# Nanobody mutations at the interface with ribonuclease VapC

Target, bacterial ribonuclease VapC: MMLTFFDTNVLVYLFDTDSPEKANRARAVFGEAVEEGRFVISTQVLQEFFVTVTRKLAVPLSVVDAEEAVRGFAELSVTPVDVPQVLAAIGRSRTMQISFWDALIIEAALSVGATRLLTEDLQHGCRFDGLRIENPFL

Starting nanobody, numbered sequentially like the target: EVQLVESGGGLVQAGGSLRLSCVASGILIALFPVAWYRQPPGNERDWVATIWLATINYADSVKGRFTVSRDNAKNTLYLQMNSLEPEDTATYYCWDELYDIWGQGTLVTVSS

Predicted starting complex, target first:
Amino acid sequence: MMLTFFDTNVLVYLFDTDSPEKANRARAVFGEAVEEGRFVISTQVLQEFFVTVTRKLAVPLSVVDAEEAVRGFAELSVTPVDVPQVLAAIGRSRTMQISFWDALIIEAALSVGATRLLTEDLQHGCRFDGLRIENPFL
Amino acid sequence: EVQLVESGGGLVQAGGSLRLSCVASGILIALFPVAWYRQPPGNERDWVATIWLATINYADSVKGRFTVSRDNAKNTLYLQMNSLEPEDTATYYCWDELYDIWGQGTLVTVSS
């Protein structure tokens, strides 16, 4: 199965009323991935999602709505971040000069055998082993 | 396969109650607006209620009588209808905003 790992920023756009084009695009790629059984995220994505939608959006979700969104995502494939992933991410962030948090997203995606990582924050078209970075908003 | 299937409709006397179900398959209904609509005989489809995350909104005509709930584990939307009136007679549909799809509907007939 060809799994697609979703970075936090793509999930946040699902609820961002200030960015309707990106919200619509995020909804399309999300809907396709769920329909095909390809959707996967990590617990880091859930943690970052909650903070971002309650604190950083121009029109934030209430805590109650954000919790309900997390419960909804929990019905899909969610992989926990573990110590080996953290250690690998430290090494990757130094070797490739990317943020630790981006490196941890990459390591979680690799750990579940994802072939695509959807994100706005890394260069579209880059590859990390068998994982292709895609910016769905280009 | 993406689909919504409504059930629970039937004939009920005025003042009675019914509970409708909408079971989703191939999609997740937890994250985006999902709604109940109804189409009275010979009329257009009218909005009844919408649930989005933890927020629920109702049409004025049903407030206090109808209650929406969702069971995420069963991927099912419910409409509890109490104090039914003949004017509530309609085919009831569920609608999913993300996929823009409708169920086939379930008929509710409220007799005097």
């Amino acid at each position: 199965m060809m799994l697609t790992f979703f970075d936090t920023n793509v999930l946040v756009y699902l609820f961002d009323t200030d960015s309707p084009e990106k919200a619509n695009r995020a909804r399309a790629v999300f809907g396709e991935a769920v329909e095909e059984g390809r959707f996967v995220i990590s617990t880091q994505v859930l943690q970052e999602f909650f903070v971002t939608v309650t604190r950083k959006l121009a029109v934030p979700l209430s805590v109650v709505d954000a919790e309900e969104a997390v419960r909804g995502f929990a019905e899909l494939s969610v992989t926990p971040v573990d110590v080996p992933q953290v250690l690998a991410a430290i090494g990757r962030s130094r070797t490739m000069q990317i943020s630790f948090w981006d490196a941890l997203i990459i390591e979680a995606a690799l750990s579940v055998g994802a072939t695509r990582l959807l994100t706005e924050d890394l260069q579209h078209g880059c590859r990390f082993d068998g994982l292709r970075i895609e910016n769905p908003f280009l | 396969e993406v689909q919504l299937v409504e059930s629970g409709g039937g004939l009920v006397q005025a003042g009675g109650s019914l509970r409708l179900s909408c079971v989703a398959s191939g999609i997740l209904i937890a994250l985006f607006p999902v709604a109940w609509y109804r189409q009275p005989p010979g009329n257009e489809r009218d909005w009844v209620a919408t649930i989005w995350l933890a927020t629920i909104n109702y049409a004025d005509s049903v407030k206090g009588r109808f209650t929406v709930s969702r069971d995420n584990a069963k991927n099912t939307l419910y409409l509890q209808m109490n104090s039914l009136e003949p004017e509530d007679t309609a085919t009831y549909y569920c609608w999913d905003e993300l996929y823009d799809i409708w169920g086939q509907g379930t008929l509710v007939t409220v007799s005097s």

All structures, and all verdicts on whether a mutation helps, harms or leaves binding unchanged, come from computation rather than measurement.

## The three binding loops

The first candidate changes two CDR1 residues of the nanobody, Gly26 to Tyr and Ile29 to Leu. Gly26 only grazes target Glu35, and Ile29 has no lasting contact. Predicted binding is stronger, and this candidate becomes the parent for further mutations. Leu29 rests against target Gly72, Glu75 and Leu76, while Tyr26 finds no steady partner. Leucine's different branching may let it reach this helix end.

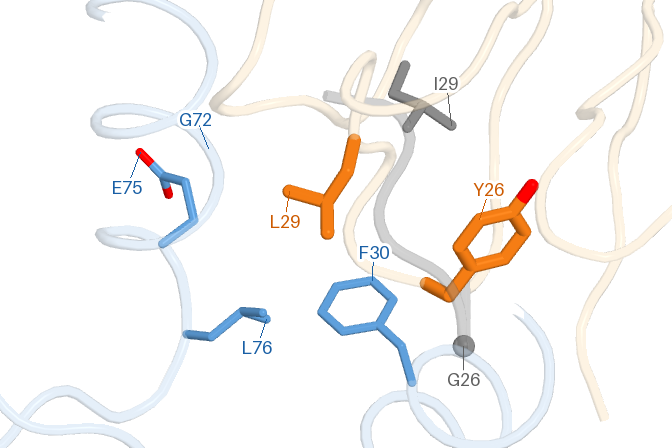
Ile29 to Leu and Gly26 to Tyr beside target Phe30, Gly72, Glu75 and Leu76, with old side chains gray, new ones orange and target residues blue. Here and below, any dashes link polar atoms that lie close in one sampled model; a bond that most other predictions lack is treated as absent in the text.

Next come Leu31 to Lys and, in CDR2, Trp52 to Phe. Leu31 sits against target Phe15, Phe30, Ala69 and Phe73, and Trp52 against target Phe15 and Leu61. The candidate is much less likely to bind, by the model, and is dropped. No reliable binding pose emerges. Burying a lysine charge among phenylalanines is a plausible cause.

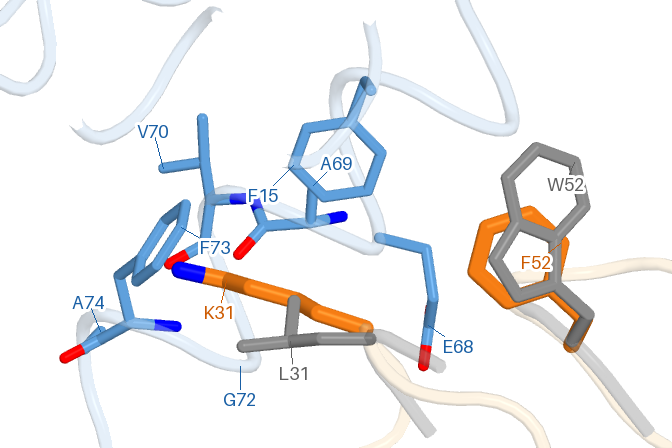
Leu31 to Lys and Trp52 to Phe, overlaid on the parent's pose near target Phe15, Ala69 and Phe73.

Thr55 to Ile is paired with Tyr99 to Leu in CDR3. Thr55 hydrogen-bonds to target Asp65, while Tyr99 lies against target Gly31 and Glu35 and hydrogen-bonds to the Gly31 backbone. Predicted binding is far weaker, so the parent stays. Ile55 still touches Asp65, but Leu99 hardly reaches the target. Neither has a hydroxyl group, and the lost hydrogen bonds probably matter.

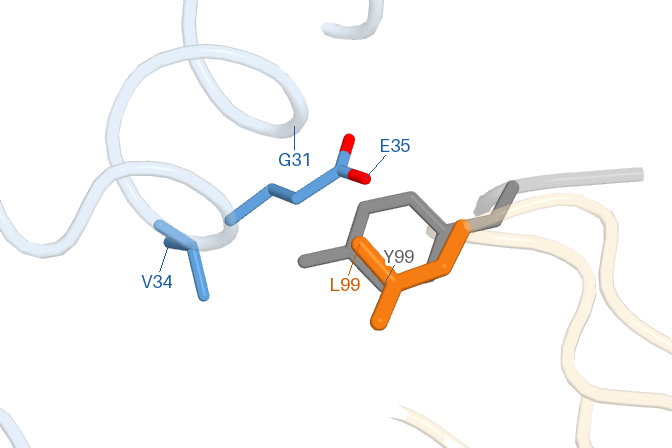
Tyr99 to Leu beside target Gly31, Val34 and Glu35.

Another candidate combines Ala54 to Leu with Leu98 to Tyr. Ala54 contacts target Val64 and Glu68 and hydrogen-bonds through its backbone to target Asp65; Leu98 covers target Phe30 and Gly31. The pair is predicted to be strongly deleterious and is discarded. The model cannot place this nanobody with confidence. Both side chains grow, and either may crowd the helix it faces.

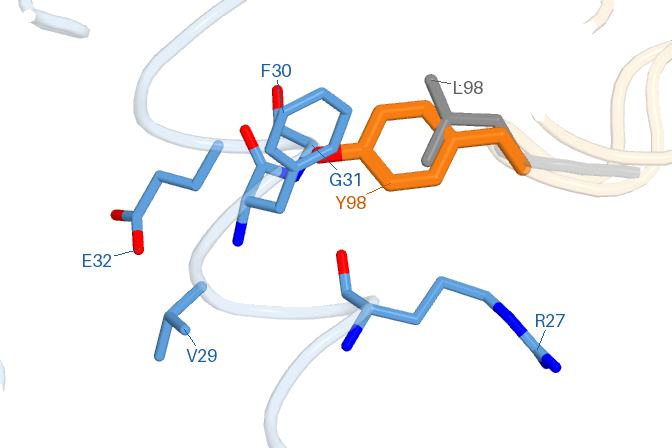
Leu98 to Tyr, overlaid on the parent's pose near target Arg27, Phe30 and Gly31.

Leu31 to Val and Ala54 to Gly shorten the side chains at the target's phenylalanine cluster and beside its Val64 and Glu68. Predicted binding is weaker, and neither is kept. Val31 touches target Phe15, Gly72 and Phe73 but misses Phe30 and Ala69. Gly54 loses the Asp65 hydrogen bond, and the salt bridge from nanobody Arg70 to target Glu68 disappears. The smaller residues appear to leave a looser fit.

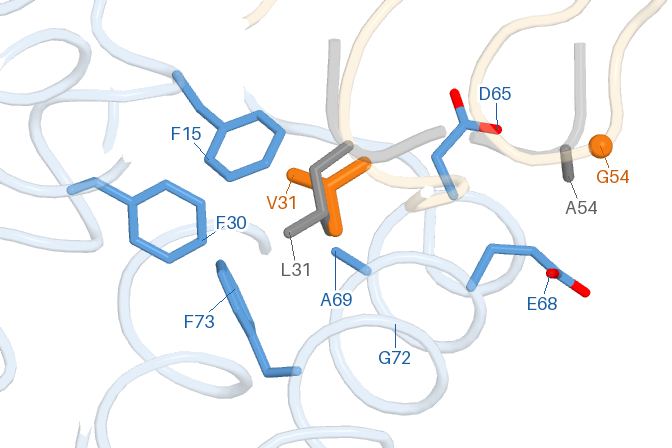
Leu31 to Val and Ala54 to Gly among target Phe15, Phe30, Asp65, Glu68 and Phe73.

Trp52 to Tyr is tested with Glu97 to Arg. Trp52 leans on target Phe15 and Leu61, and Glu97, which forms a salt bridge to target Arg27 in the starting design, only brushes it in the parent. This candidate is more likely to bind, by the model, and becomes the parent. Tyr52 scarcely touches Phe15. Arg97 makes a backbone hydrogen bond with Arg27, although their positive charges lie close together. The gain may come from CDR1, where Leu29 adds contact with target Phe30 and Leu31 with target Gly72, but the contacts offer no clear explanation.

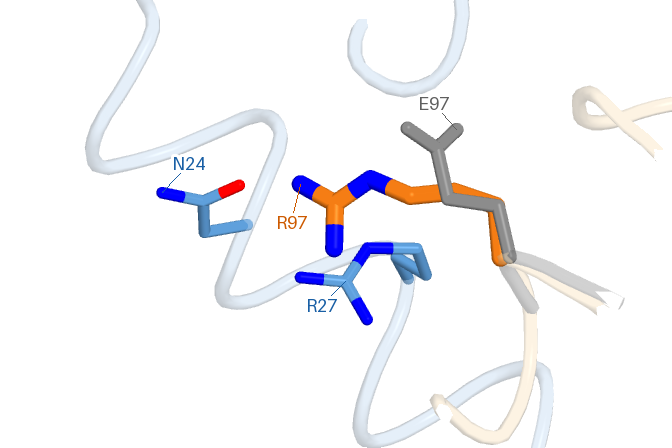
Glu97 to Arg beside target Asn24 and Arg27.

## The region around target Phe30

Leu31 to Gln and Phe32 to Gly alter neighbors in CDR1. In this parent, Leu31 meets target Phe30, Ala69, Gly72 and Phe73, and Phe32 meets target Leu14, Arg27 and Phe30. The mutations are expected to reduce affinity sharply and are dropped. The nanobody adopts a different pose, with both new residues just skimming target Pro84. This suggests that the hydrophobic pair anchors the original site.

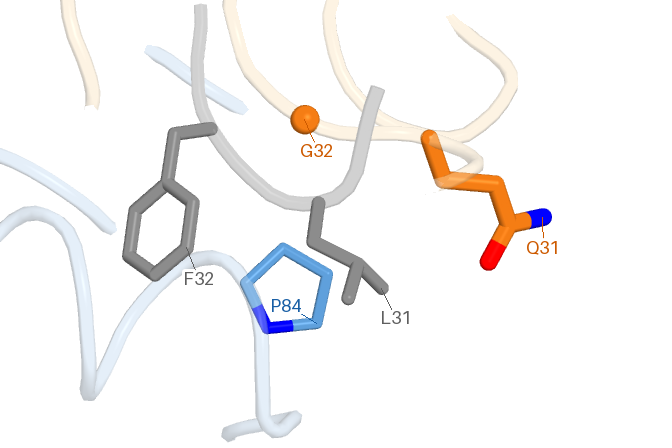
Leu31 to Gln and Phe32 to Gly near target Pro84, with the parent overlaid on the new pose.

The following candidate carries Leu29 to Ile, a reversion, and Phe32 to Met. Leu29 contacts target Phe30, Gly72, Glu75 and Leu76, while Phe32 spans target Leu14, Arg27 and Phe30. Predicted binding is much weaker, and the parent stands. The pose shifts, Ile29 again lacks a steady contact, and Met32 retains only Arg27. A flexible methionine probably cannot replace the ring's broad, flat surface.

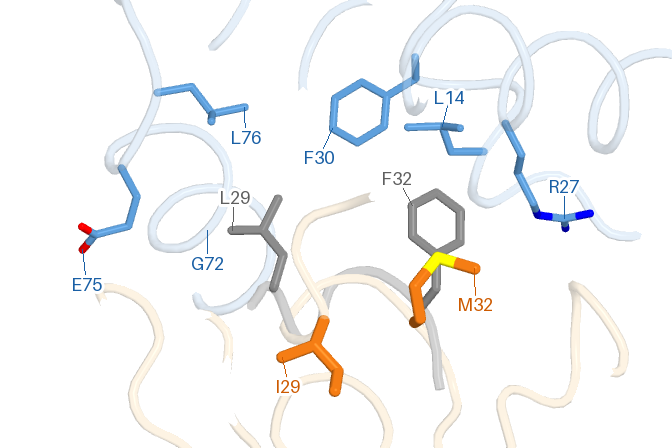
Leu29 to Ile and Phe32 to Met with target Leu14, Arg27, Phe30 and Leu76.

Leu31 to Met is combined with Leu53 to Asn. Leu31 occupies the patch around target Phe30 and Phe73, and Leu53 lies among target Phe15, Leu61, Asp65, Glu68 and Ala69. The combination is predicted to be highly deleterious and is set aside. It yields no trustworthy pose. Methionine remains hydrophobic, so a polar amide against Phe15 and Leu61 is the more obvious suspect, though neither mutation is tested alone.

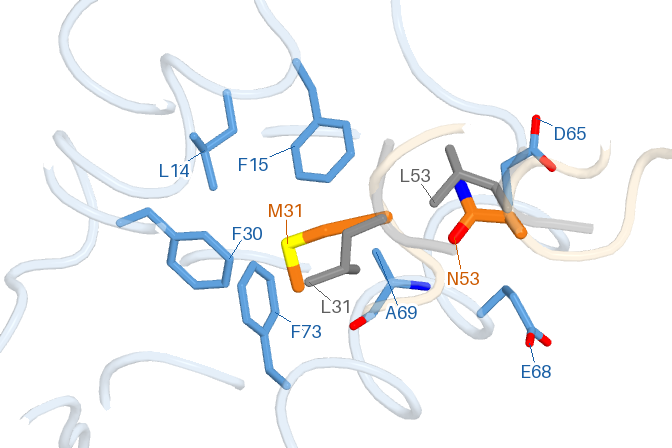
Leu31 to Met and Leu53 to Asn, overlaid on the parent's pose near target Phe15, Phe30, Ala69 and Phe73.

Phe32 to Tyr and Leu98 to Ile change two residues that share target Phe30. Phe32 also touches target Leu14 and Arg27, and Leu98 target Gly31. By the model, the candidate is far less likely to bind, and it is not retained. Tyr32 keeps only Phe30, while Ile98 moves to Arg27. The added hydroxyl may fit poorly near Leu14 and displace the ring.

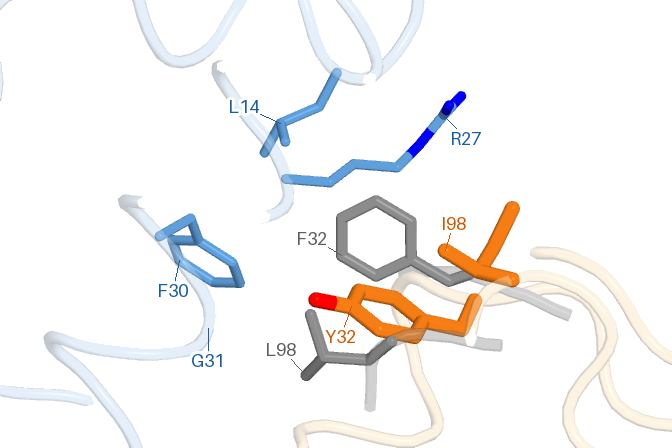
Phe32 to Tyr and Leu98 to Ile with target Leu14, Arg27, Phe30 and Gly31.

## CDR1 and the surrounding contacts

Leu28 to Tyr is paired with Leu98 to Asn. Leu28 has no stable target contact in the parent, and Leu98 rests on target Phe30 and Gly31. The pair is expected to enhance affinity, and both are carried into a new parent. In a shifted pose, Tyr28 fits against target Phe30, Val34, Gly72 and Leu76, taking over Phe30 and Leu76 from nanobody Leu29, and hydrogen-bonds to the Gly72 backbone. Asn98 touches target Arg27. Nanobody Tyr26 now engages target Glu32 and Glu35, with a backbone hydrogen bond to the latter. Tyrosine probably suits position 28 because its ring covers nonpolar surface while its hydroxyl can pair with exposed backbone.

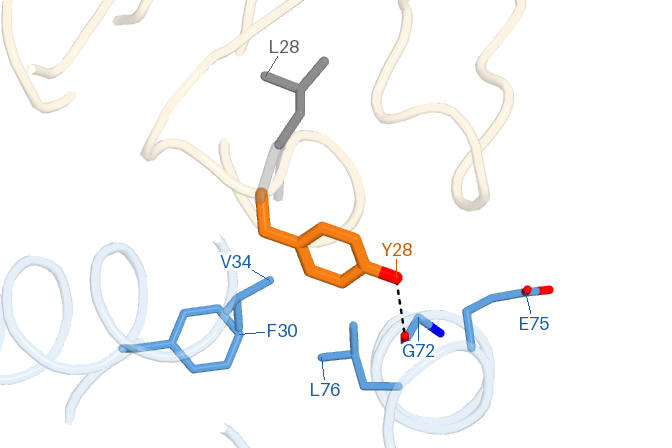
Leu28 to Tyr among target Phe30, Val34, Gly72 and Leu76, with the previous parent overlaid on the new pose.

Tyr26 to Asn and Asn98 to Asp follow, where the parent touches target Glu32 and Glu35 through Tyr26 and target Arg27 through Asn98. Predicted binding is far weaker, and the parent is unchanged. Asp98 gains a salt bridge to Arg27, and Asn26 preserves the Glu35 contacts but loses Glu32. An exposed salt bridge may be worth less than the ring's packing, although the modest contact changes do not fully explain so large a decline.

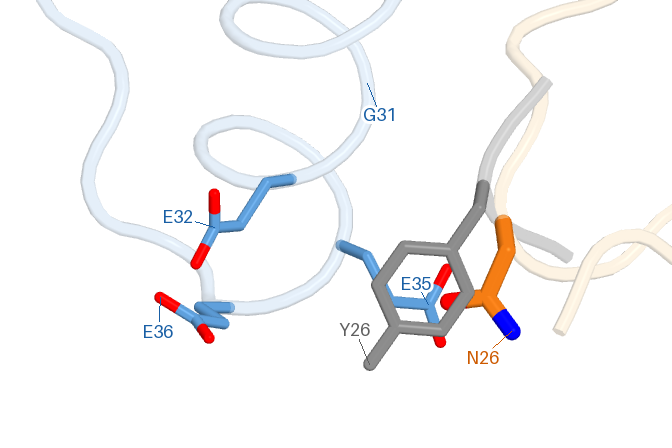
Tyr26 to Asn beside target Gly31, Glu32, Glu35 and Glu36.

Tyr26 to Gly and Tyr28 to Asn replace the rings lying against target Glu32 and Glu35 and between target Phe30, Val34 and Leu76. These mutations are predicted to be severely deleterious and are discarded. No dependable pose is found. Earlier parents tolerate Gly26, so losing a large hydrophobic residue at position 28 may be the greater cost.

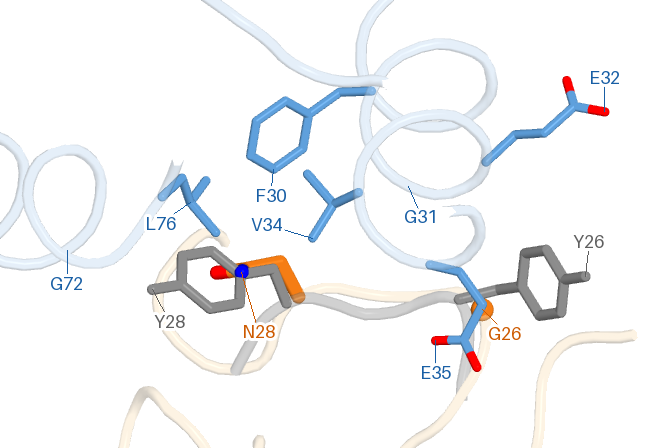
Tyr28 to Asn and Tyr26 to Gly, overlaid on the parent's pose near target Phe30, Glu32, Val34, Glu35 and Leu76.

The same positions are also tested as Tyr26 to Arg and Tyr28 to Ser, again at the target's Glu32 and Glu35 and its Phe30 to Leu76 patch. The model rates this candidate much less likely to bind, and it is dropped. The pose shifts, and Ser28 only grazes target Val34. Arg26 hydrogen-bonds to the Glu35 backbone without forming a salt bridge. A complementary charge apparently cannot make up for the lost aromatic surface.

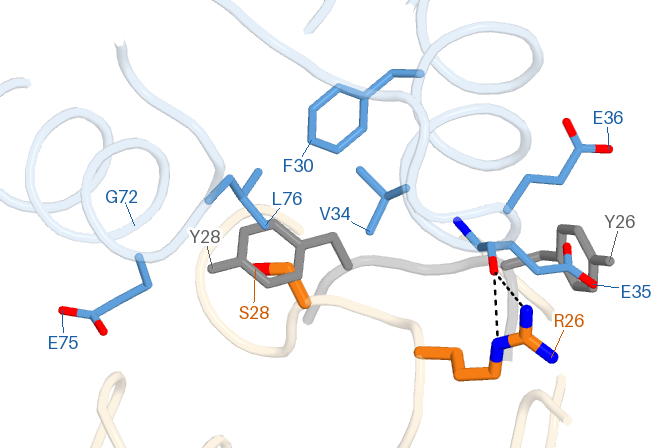
Tyr28 to Ser and Tyr26 to Arg with target Phe30, Val34, Glu35 and Leu76.

## CDR2 and CDR1 together

Tyr26 to Val is joined by Leu53 to His. Tyr26 contacts target Glu32 and Glu35, while Leu53 sits between target Phe15, Leu61 and the helix carrying Asp65, Glu68 and Ala69. A large reduction in affinity is expected, so the parent remains. The placement of the nanobody becomes uncertain. As with asparagine, a polar side chain at position 53 probably suits this hydrophobic recess poorly, though Val26 may contribute.

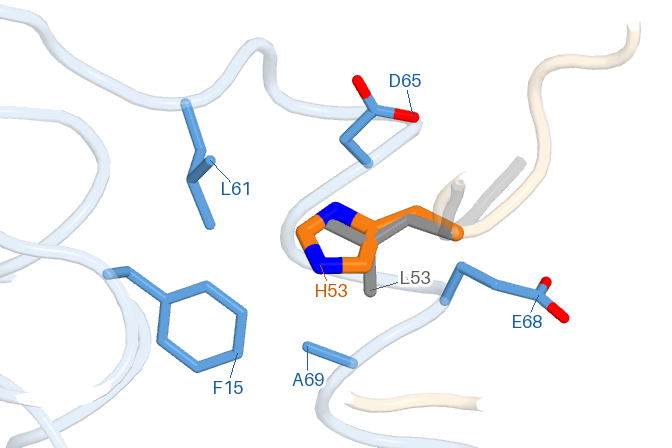
Leu53 to His, overlaid on the parent's pose near target Phe15, Leu61, Asp65, Glu68 and Ala69.

Ala30 to Asn and Ala54 to Arg replace two small side chains. Ala30 brushes target Gly72, and Ala54 contacts target Val64 and Glu68, with its backbone bonded to target Asp65. Predicted binding is much weaker, and neither is adopted. Asn30 hydrogen-bonds to Glu68 and Arg54 keeps the alanine's contacts, but the pose shifts and nanobody Tyr26 loses its hold on target Glu32 and Glu35. Added bulk on one side may pull the other side away.

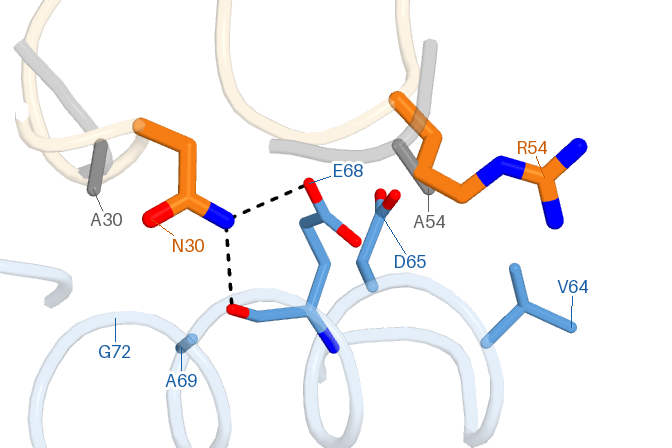
Ala54 to Arg and Ala30 to Asn beside target Val64, Asp65, Glu68 and Gly72.

Phe32 to Trp is combined with Thr55 to Arg. Phe32 rests on target Leu14, Arg27 and Phe30, and Thr55 hydrogen-bonds to target Asp65. The pair is predicted to be strongly deleterious and is not kept. Trp32 retains the same partners and Arg55 forms a salt bridge to Asp65, while nanobody Tyr28 loses target Val34. The larger ring may unsettle CDR1, but the contacts leave the size of the effect unexplained.

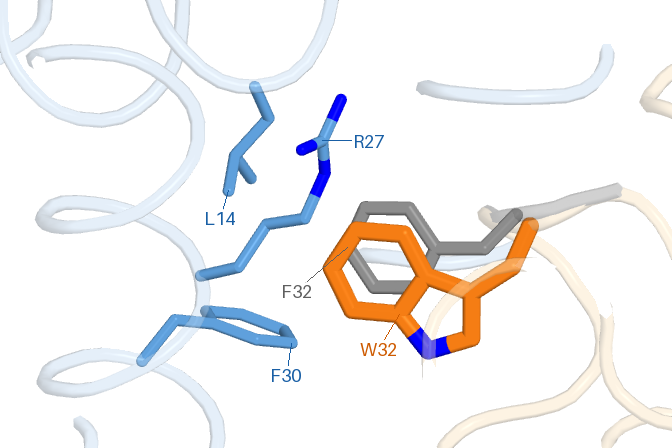
Phe32 to Trp against target Leu14, Arg27 and Phe30.

## What the predictions favor on VapC

The best design carries Gly26 to Tyr, Leu28 to Tyr, Ile29 to Leu, Trp52 to Tyr, Glu97 to Arg and Leu98 to Asn. Its interface is modelled with confidence, and its predicted binding is far stronger than that of the starting nanobody.

Final sequence: EVQLVESGGGLVQAGGSLRLSCVASYIYLALFPVAWYRQPPGNERDWVATIYLATINYADSVKGRFTVSRDNAKNTLYLQMNSLEPEDTATYYCWDRNYDIWGQGTLVTVSS

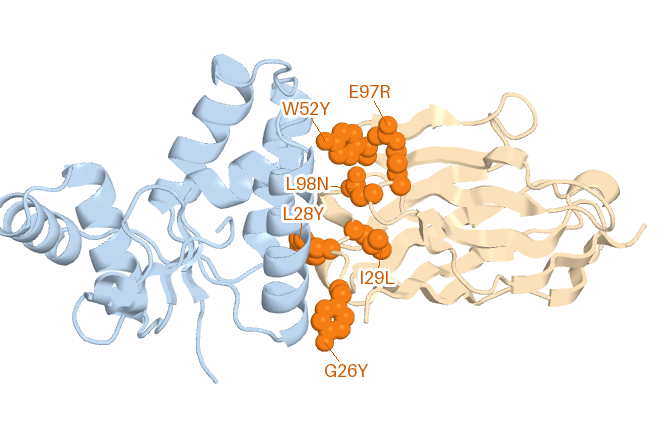
The final complex, with the target pale blue, the nanobody pale orange and side chains that differ from the start as orange spheres.

Every candidate carries two mutations, so preferences at single positions are inferences. The predictions favor a closely fitted hydrophobic center: nanobody Leu31 against target Phe15, Phe30, Ala69 and Phe73, Phe32 against target Leu14, Arg27 and Phe30, and Leu53 against target Phe15 and Leu61. They also favor tyrosine at nanobody position 28, covering target Phe30, Val34 and Leu76 while bonding to the Gly72 backbone, and at position 26, along target Glu32 and Glu35.

At the rim, the favored nanobody residues are a small Ala54 and a hydroxyl-bearing Thr55, both bonded to target Asp65, with framework Arg70 paired to target Glu68. Nanobody Asn98 and Tyr99 lie against target Arg27.

The predictions argue against polar or charged residues at nanobody positions 31 and 53, changes to the size or polarity of Phe32, small residues at position 28, and either glycine or a bulky side chain at position 54. They give no support to trading a fitted contact for a new charge, since the candidates that add salt bridges to target Arg27 or Asp65 both have much weaker predicted binding.